Designing an antibody Fv against a bacterial pterin dehydratase

The surface covered by the binder consisted mainly of two helices and the loop residues at their ends, with leucines and alanines lying among charged side chains. It belonged to 4a-hydroxytetrahydrobiopterin dehydratase from Sporocytophaga myxococcoides.

Target sequence: MWQEKENRLEQTFTFKNFSEAFAFMARVALLAEKMDHHPDWSNSWNKVQIQLTTHSAGNRITEKDRKLAEAIDRLIN

Starting Fv: VH: QVQLQQPGAELVKPGASVKLSCKASGYTFTDYFMHWVKQRPGRGLEWIGRIDPKKDIAKYNEKFKSKATLTVDKPSSTAYMQLSSLTSEDSAVYYCAREDPTLILAFDYWGQGTTVTVSS VL: QAVVTQESALTTSPGETVTLTCRSSTGAVILVGFANWVQEKPDHLFTGLIGGTSYRVPGVPARFSGSLIGNKAALTITGAQTEDEAIYFCALESVVTIVFGGGTKLTVL

The two are predicted to dock like this:
Amino acid sequence: MWQEKENRLEQTFTFKNFSEAFAFMARVALLAEKMDHHPDWSNSWNKVQIQLTTHSAGNRITEKDRKLAEAIDRLIN
Amino acid sequence: QVQLQQPGAELVKPGASVKLSCKASGYTFTDYFMHWVKQRPGRGLEWIGRIDPKKDIAKYNEKFKSKATLTVDKPSSTAYMQLSSLTSEDSAVYYCAREDPTLILAFDYWGQGTTVTVSS
Amino acid sequence: QAVVTQESALTTSPGETVTLTCRSSTGAVILVGFANWVQEKPDHLFTGLIGGTSYRVPGVPARFSGSLIGNKAALTITGAQTEDEAIYFCALESVVTIVFGGGTKLTVL
């Protein structure tokens, strides 16, 4: 579940191993390229932390962030 | 009802160019990507490229970068593909196909295809 | 370059479950991005079935499902029907390009 915090949507995803975490990141990268909206994110072993904000809107949450979050959620469900 | 309408056939001469059309209806044209796909007998399907009509930005298969140019006309909800310097290798059926980039649904609806015949 | 391989032909019977597969020469399908499935019927009638590896296009019958099985993408038809006789293409999608498989001719007898 995405947490709304200081003008960012944040979520951490945990996987069985690094390969599954990396595969998830590859799919997120594809979604980000299609939507021309890219996350701030990090990966450590089986965990992927994602933060969404719209830098061009002054680092605020916009509909672009919400649509990308929704698309990312569909990858997990 | 989503529909992608393409002309049935084009007969063209080697060395010429042709501009293929794909008229969309039944949805908001600018919210969806448009792909173009080539089909030759025995060669299967080849992805040519896609265009984002909202941003007017196209992405191409490297094989087709010098052959195909993708454009849109937003007022008429029409996507175009121009094929240049035609040779017999360009004789094929060409399809347009829609993508919903937010629901992760590539190639959800297809046109009927335009048969391009390059002959001398 | 990547080669995407599908069974050339499969035969099934009405009511049977059949699984079509799709693999990439460059590695496991999960690592390249998404698999998409389309159906071709006579007179160049193409319809989308599955996008994003497992998401059914609205209106596609529930008997069609997409998944990953090992290093391959799979299209499963649970309870095949005679109207499912068609050619099925997968398209493997990455950030860089999209590559179609050669297609599987499914016969339902």

All structures and binding effects were computed rather than measured. HC and LC mark the binder's heavy and light chains, each numbered sequentially, and residues without a chain label are the target's. Each variant was built on the best design so far, called the reference.

The predicted outcome of LC E93W with LC S94Y was a loss in target engagement. In CDR-L3, LC Glu93 had lain against Leu30 and formed a salt bridge with Lys34, while LC Ser94 only grazed Leu30. The variant could not be placed reliably, so lost charge pairing and added bulk were only possible explanations.

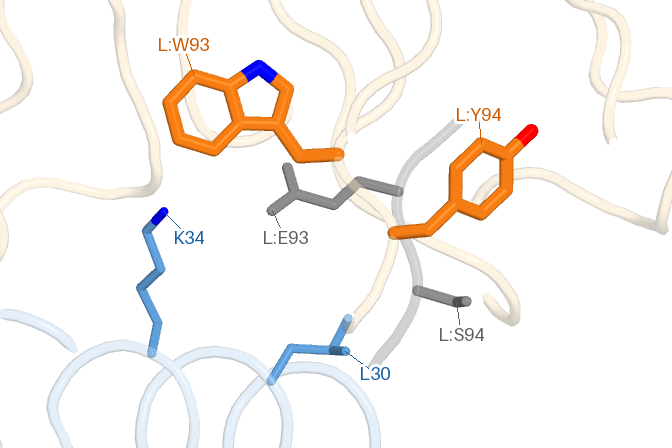
LC E93W and LC S94Y near Leu30 and Lys34, with old side chains gray, new ones orange and target residues blue. Throughout, dashed lines are the polar contacts of just the one model drawn; the text follows the consensus of the predictions, so the two can differ.

Following HC I57K, the modelled complex was more stable. This CDR-H2 position had made no lasting contact, but lysine formed a salt bridge with the target's loop residue Asp36, probably explaining the gain. HC Lys55 also acquired a hydrogen bond to the Met35 backbone, and HC Ile104 met Ala71. This variant became the reference.

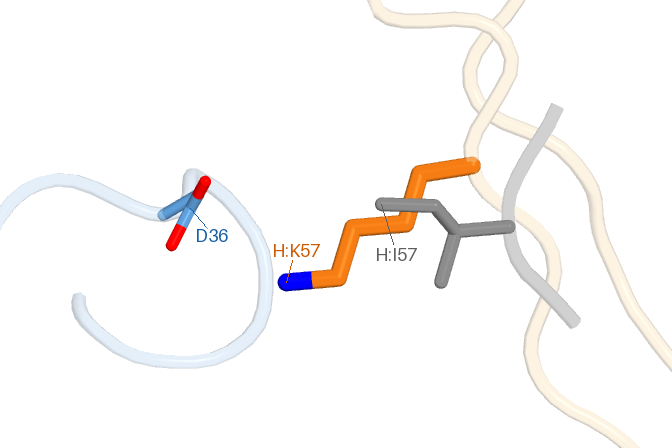
HC I57K beside target Asp36.

LC T53R with LC S94W gave a binder expected to be far poorer than the reference. The original residues had only brushed Arg27 and Leu30, respectively, and no dependable pose emerged for their replacements. Repulsion from Arg27 or crowding by tryptophan was plausible, but neither was isolated.

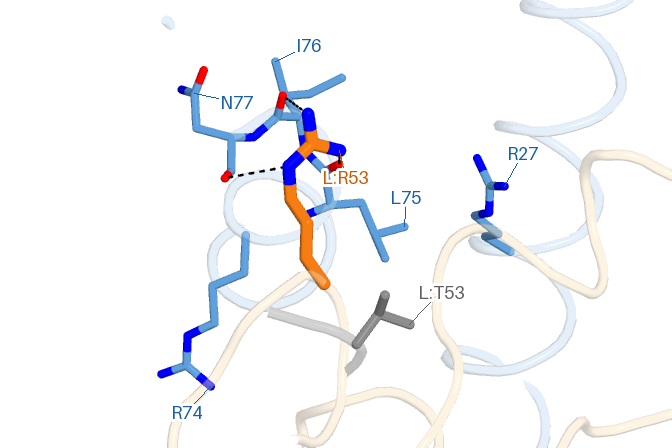
LC T53R with target Arg27 and Arg74 through Asn77.

Predicted affinity for HC T102V with LC Y55N was greatly improved, and both were carried forward. In CDR-H3, threonine had rested on Glu70, whereas valine also reached Lys67, perhaps suiting the hydrocarbon stems of these charged residues. In CDR-L2, asparagine stayed against Arg74 but gave up tyrosine's hydrogen bond to its backbone. Elsewhere, HC Asp31 gained a salt bridge with Lys67, and HC Ile104 reached Leu75. Neither substitution could be credited alone.

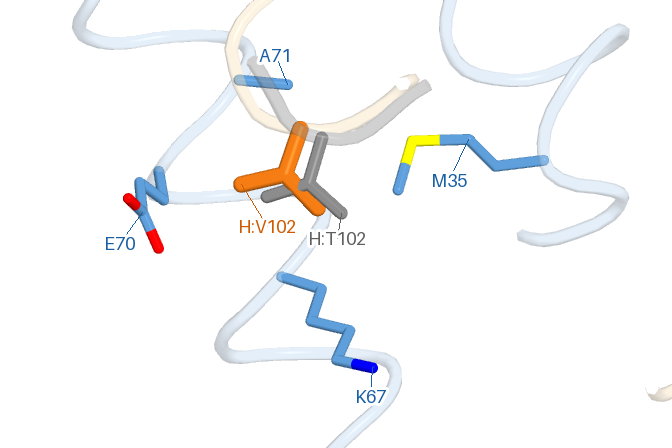
HC T102V among target Met35, Lys67, Glu70 and Ala71.

Where LC A35V was made, computed affinity was essentially preserved. Neither residue at this CDR-L1 position engaged the target consistently. A new backbone hydrogen bond from LC Leu31 to Arg27 brought no evident benefit, and the reference stood.

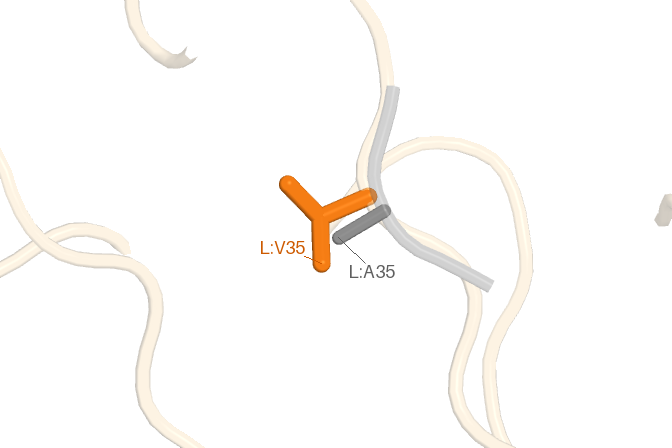
LC A35V, with no target residue near enough to show.

The outcome of HC E99D with LC S54K was an improvement in predicted engagement, making this the new reference. The shorter CDR-H3 acid kept its salt bridge with Lys34 while losing its packing there. In CDR-L2, where serine had lacked a stable partner, lysine hydrogen-bonded to Asn77 and the Arg74 backbone. That longer reach may have helped, although the substitutions were not tested separately.

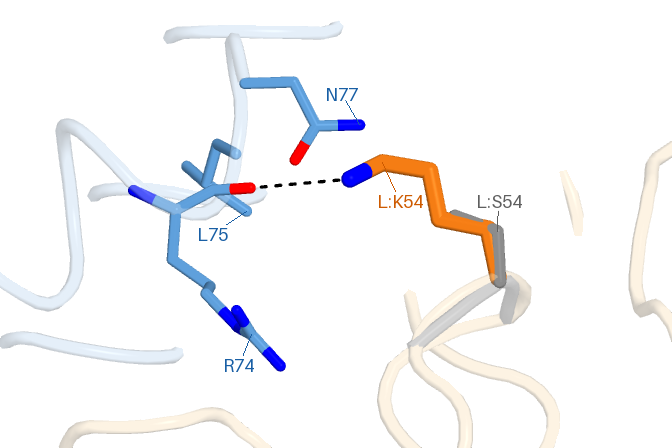
LC S54K beside target Arg74, Leu75 and Asn77.

Following LC S94T with LC V95L, the complex was predicted to be about equally stable, and neither was kept. Threonine skimmed Leu30 as serine had, and leucine covered Leu30 and Glu33 as valine had. This part of CDR-L3 apparently tolerated modest enlargement.

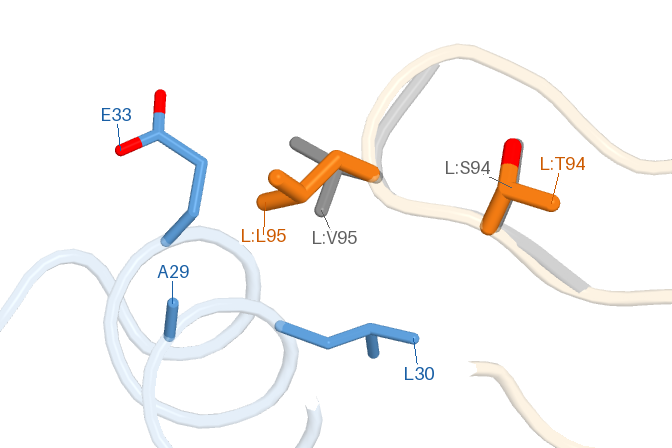
LC V95L and LC S94T near target Ala29, Leu30 and Glu33.

HC F33L with LC I30L gave a binder modelled as on par with the reference, which was retained. The CDR-H1 leucine still leaned on Lys34, suggesting that an aromatic ring was unnecessary. The CDR-L1 leucine kept the hydrogen bond to Arg27, a backbone contact that needed no particular side chain.

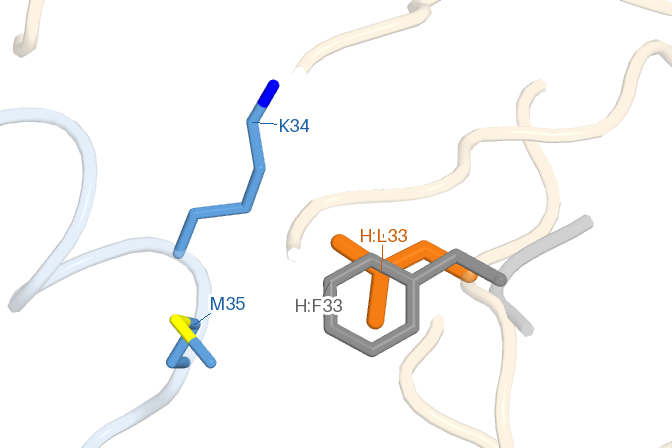
HC F33L beside target Lys34 and Met35.

Predicted affinity for LC N55R with LC V95K was compromised. Arginine lay against Arg74 as asparagine had, but brought two positive charges together, and HC Leu103 and LC Lys54 lost their hydrogen bonds to that residue. LC Lys95 kept Leu30 and exchanged Glu33 for Ala29, forming no salt bridge. Repulsion at Arg74 was a reasonable suspect, though either substitution could have contributed.

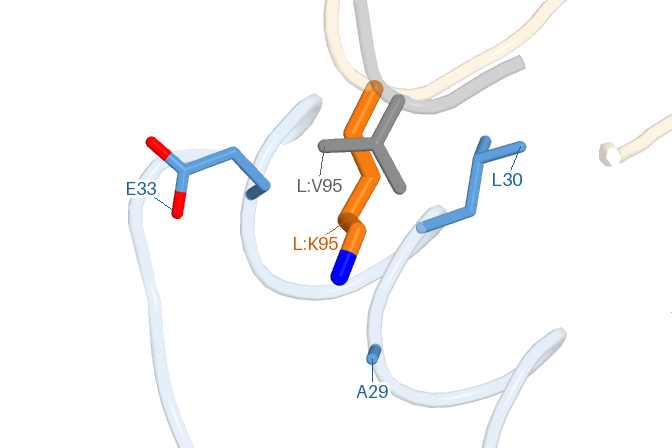
LC V95K near target Ala29, Leu30 and Glu33.

Where HC D99Y was made, modelled affinity fell sharply. Tyrosine touched Lys34 but could not replace aspartate's salt bridge. The pairing of HC Asp31 with Lys67 and the contact of HC Arg50 with Lys34 also disappeared, and a new bridge from HC Lys59 to Glu33 did not compensate. Since both glutamate and aspartate had served here, the position appeared to need an acid.

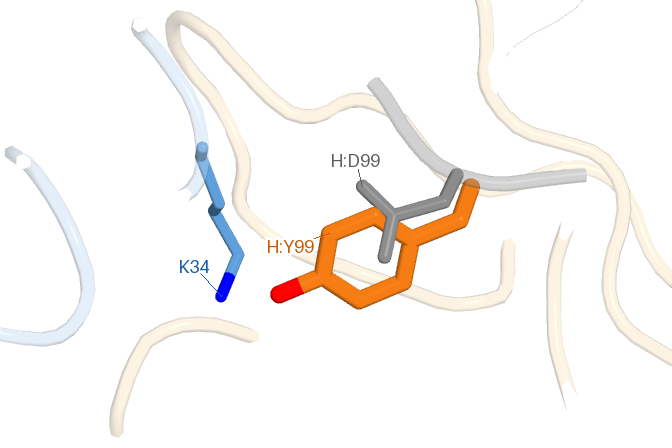
HC D99Y at target Lys34, with the old binder superimposed on the new pose.

The computed outcome of LC T53E was no real change in engagement, and it was not adopted. Glutamate turned a glancing contact with Arg27 into a salt bridge, while HC Arg50 lost its packing on Lys34. A new ion pair may barely repay the cost of taking water away from its charges.

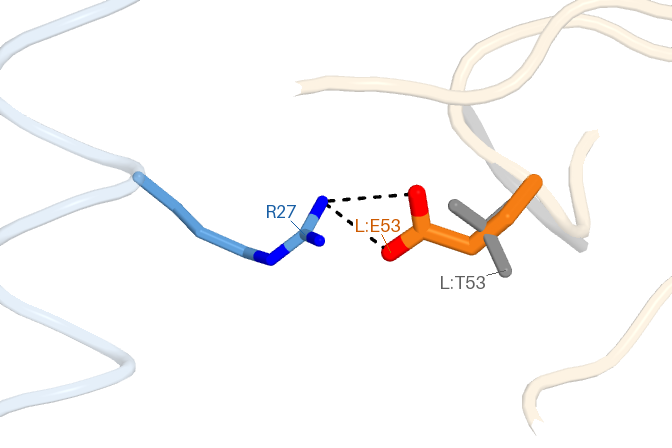
LC T53E beside target Arg27.

Following HC I104Y with LC F34W, the predicted complex was far less stable. HC Ile104 had contacted Leu31, Arg74 and Leu75, and LC Phe34 had covered Arg27, Leu30, Leu31 and Leu75. No trustworthy pose was found for the variant. Larger rings may have overfilled this leucine patch, but the blame could not be divided.

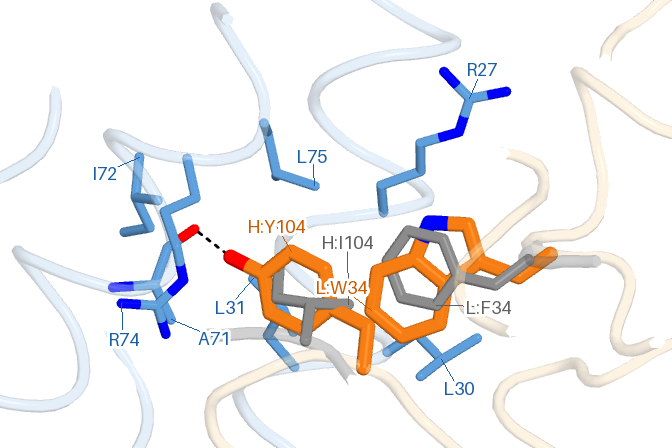
HC I104Y and LC F34W around target Arg27, Leu30, Leu31, Arg74 and Leu75.

HC P101V with LC L31W gave a binder expected to match the reference, so both were left behind. Valine made firmer contact with Lys34 and Met35 than proline had, while tryptophan, like leucine, scarcely reached Ala23 and Arg27. The contacts did not explain why the added packing brought no gain.

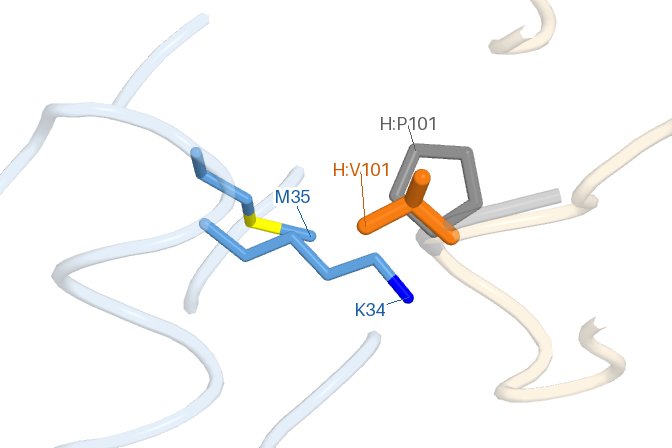
HC P101V beside target Lys34 and Met35.

Computed affinity for HC K54E was practically unaltered, and the reference stayed. Reversing this CDR-H2 charge removed a positive group close to Lys67, but glutamate hardly touched that residue, and neighboring HC Lys55 lost its salt bridge with Asp36. The effects may have cancelled.

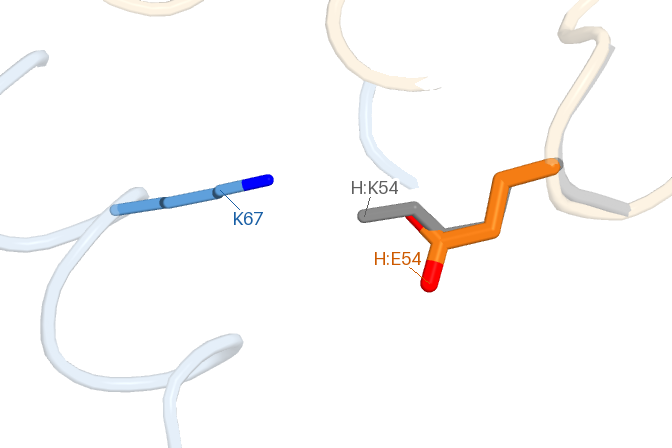
HC K54E near target Lys67.

Where HC F33I was made, predicted affinity held about level, and the substitution was not kept. Isoleucine rested on Lys34 as phenylalanine and leucine had, suggesting that several hydrophobic shapes could do this job.

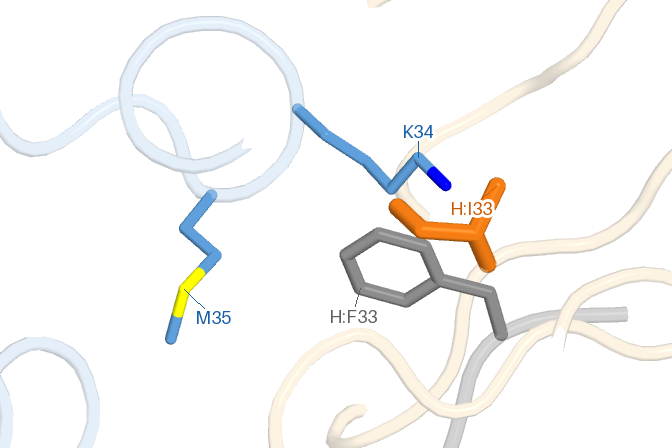
HC F33I beside target Lys34 and Met35.

The modelled outcome of LC L31K was no appreciable change in engagement, leaving the reference in place. Lysine firmed up leucine's faint contacts, packing against Ala23 and making a backbone hydrogen bond to Arg27. With tryptophan also tolerated, this position seemed permissive.

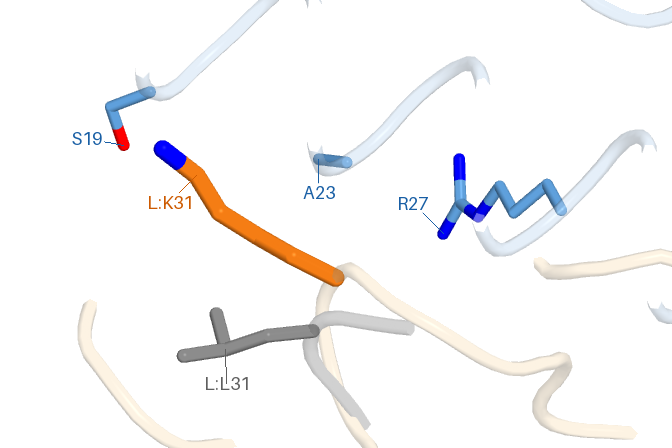
LC L31K near target Ser19, Ala23 and Arg27.

Following HC V102F with LC N55Q, the computed complex was much less stable. Phenylalanine kept Lys67 and Glu70 and added packing and a backbone hydrogen bond at Arg74, but glutamine lost asparagine's hold on Arg74. The salt bridge from HC Asp31 to Lys67 and the contact of HC Arg50 with Lys34 also vanished. The ring may have shifted the interface, although its effect was not isolated.

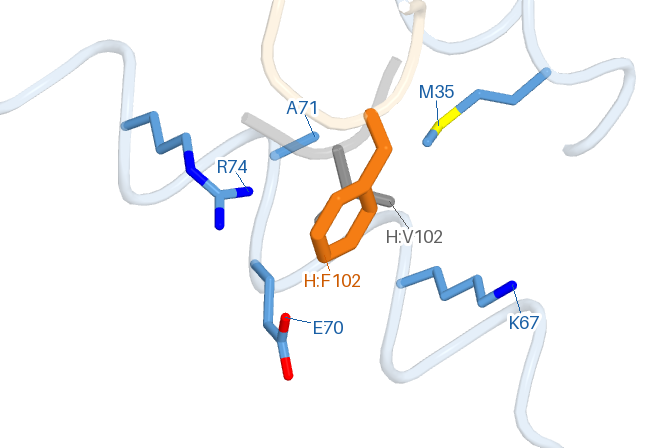
HC V102F among target Met35, Lys67, Glu70, Ala71 and Arg74.

The best design overall carried HC I57K, HC E99D, HC T102V, LC S54K and LC Y55N. It was predicted to bind far better than the starting Fv, with moderate confidence in the modelled interface.

Final Fv: VH: QVQLQQPGAELVKPGASVKLSCKASGYTFTDYFMHWVKQRPGRGLEWIGRIDPKKDKAKYNEKFKSKATLTVDKPSSTAYMQLSSLTSEDSAVYYCARDDPVLILAFDYWGQGTTVTVSS VL: QAVVTQESALTTSPGETVTLTCRSSTGAVILVGFANWVQEKPDHLFTGLIGGTKNRVPGVPARFSGSLIGNKAALTITGAQTEDEAIYFCALESVVTIVFGGGTKLTVL

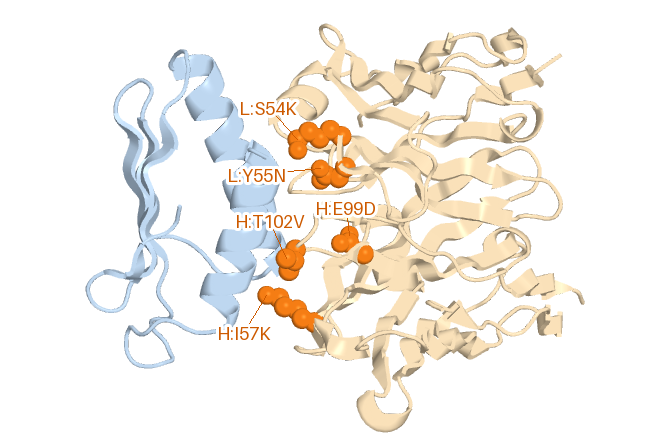
The final complex, with the target pale blue, the binder pale orange and the substituted side chains as orange spheres.

The predictions favored a hydrophobic center surrounded by matched charges. HC Ile104 and LC Phe34 together covered Leu30, Leu31 and Leu75. Lys34 was paired with acids at HC 99 and LC 93 and flanked by a hydrophobic side chain at HC 33. Asp36 was met by lysines at HC 55 and HC 57, and Lys67 by HC Asp31, while the CDR-L1 backbone held Arg27. Along the target's last helix, the favored combination was a compact valine at HC 102, HC Leu103 and a small, neutral LC Asn55 against Arg74, and LC Lys54 reaching Asn77.

The predictions argued most directly against replacing the HC 99 acid with tyrosine. On the less certain evidence of paired substitutions, they also disfavored enlarging the central hydrophobic residues, putting aromatic rings at LC 93, LC 94 or HC 102, and placing arginine beside Arg27 or Arg74.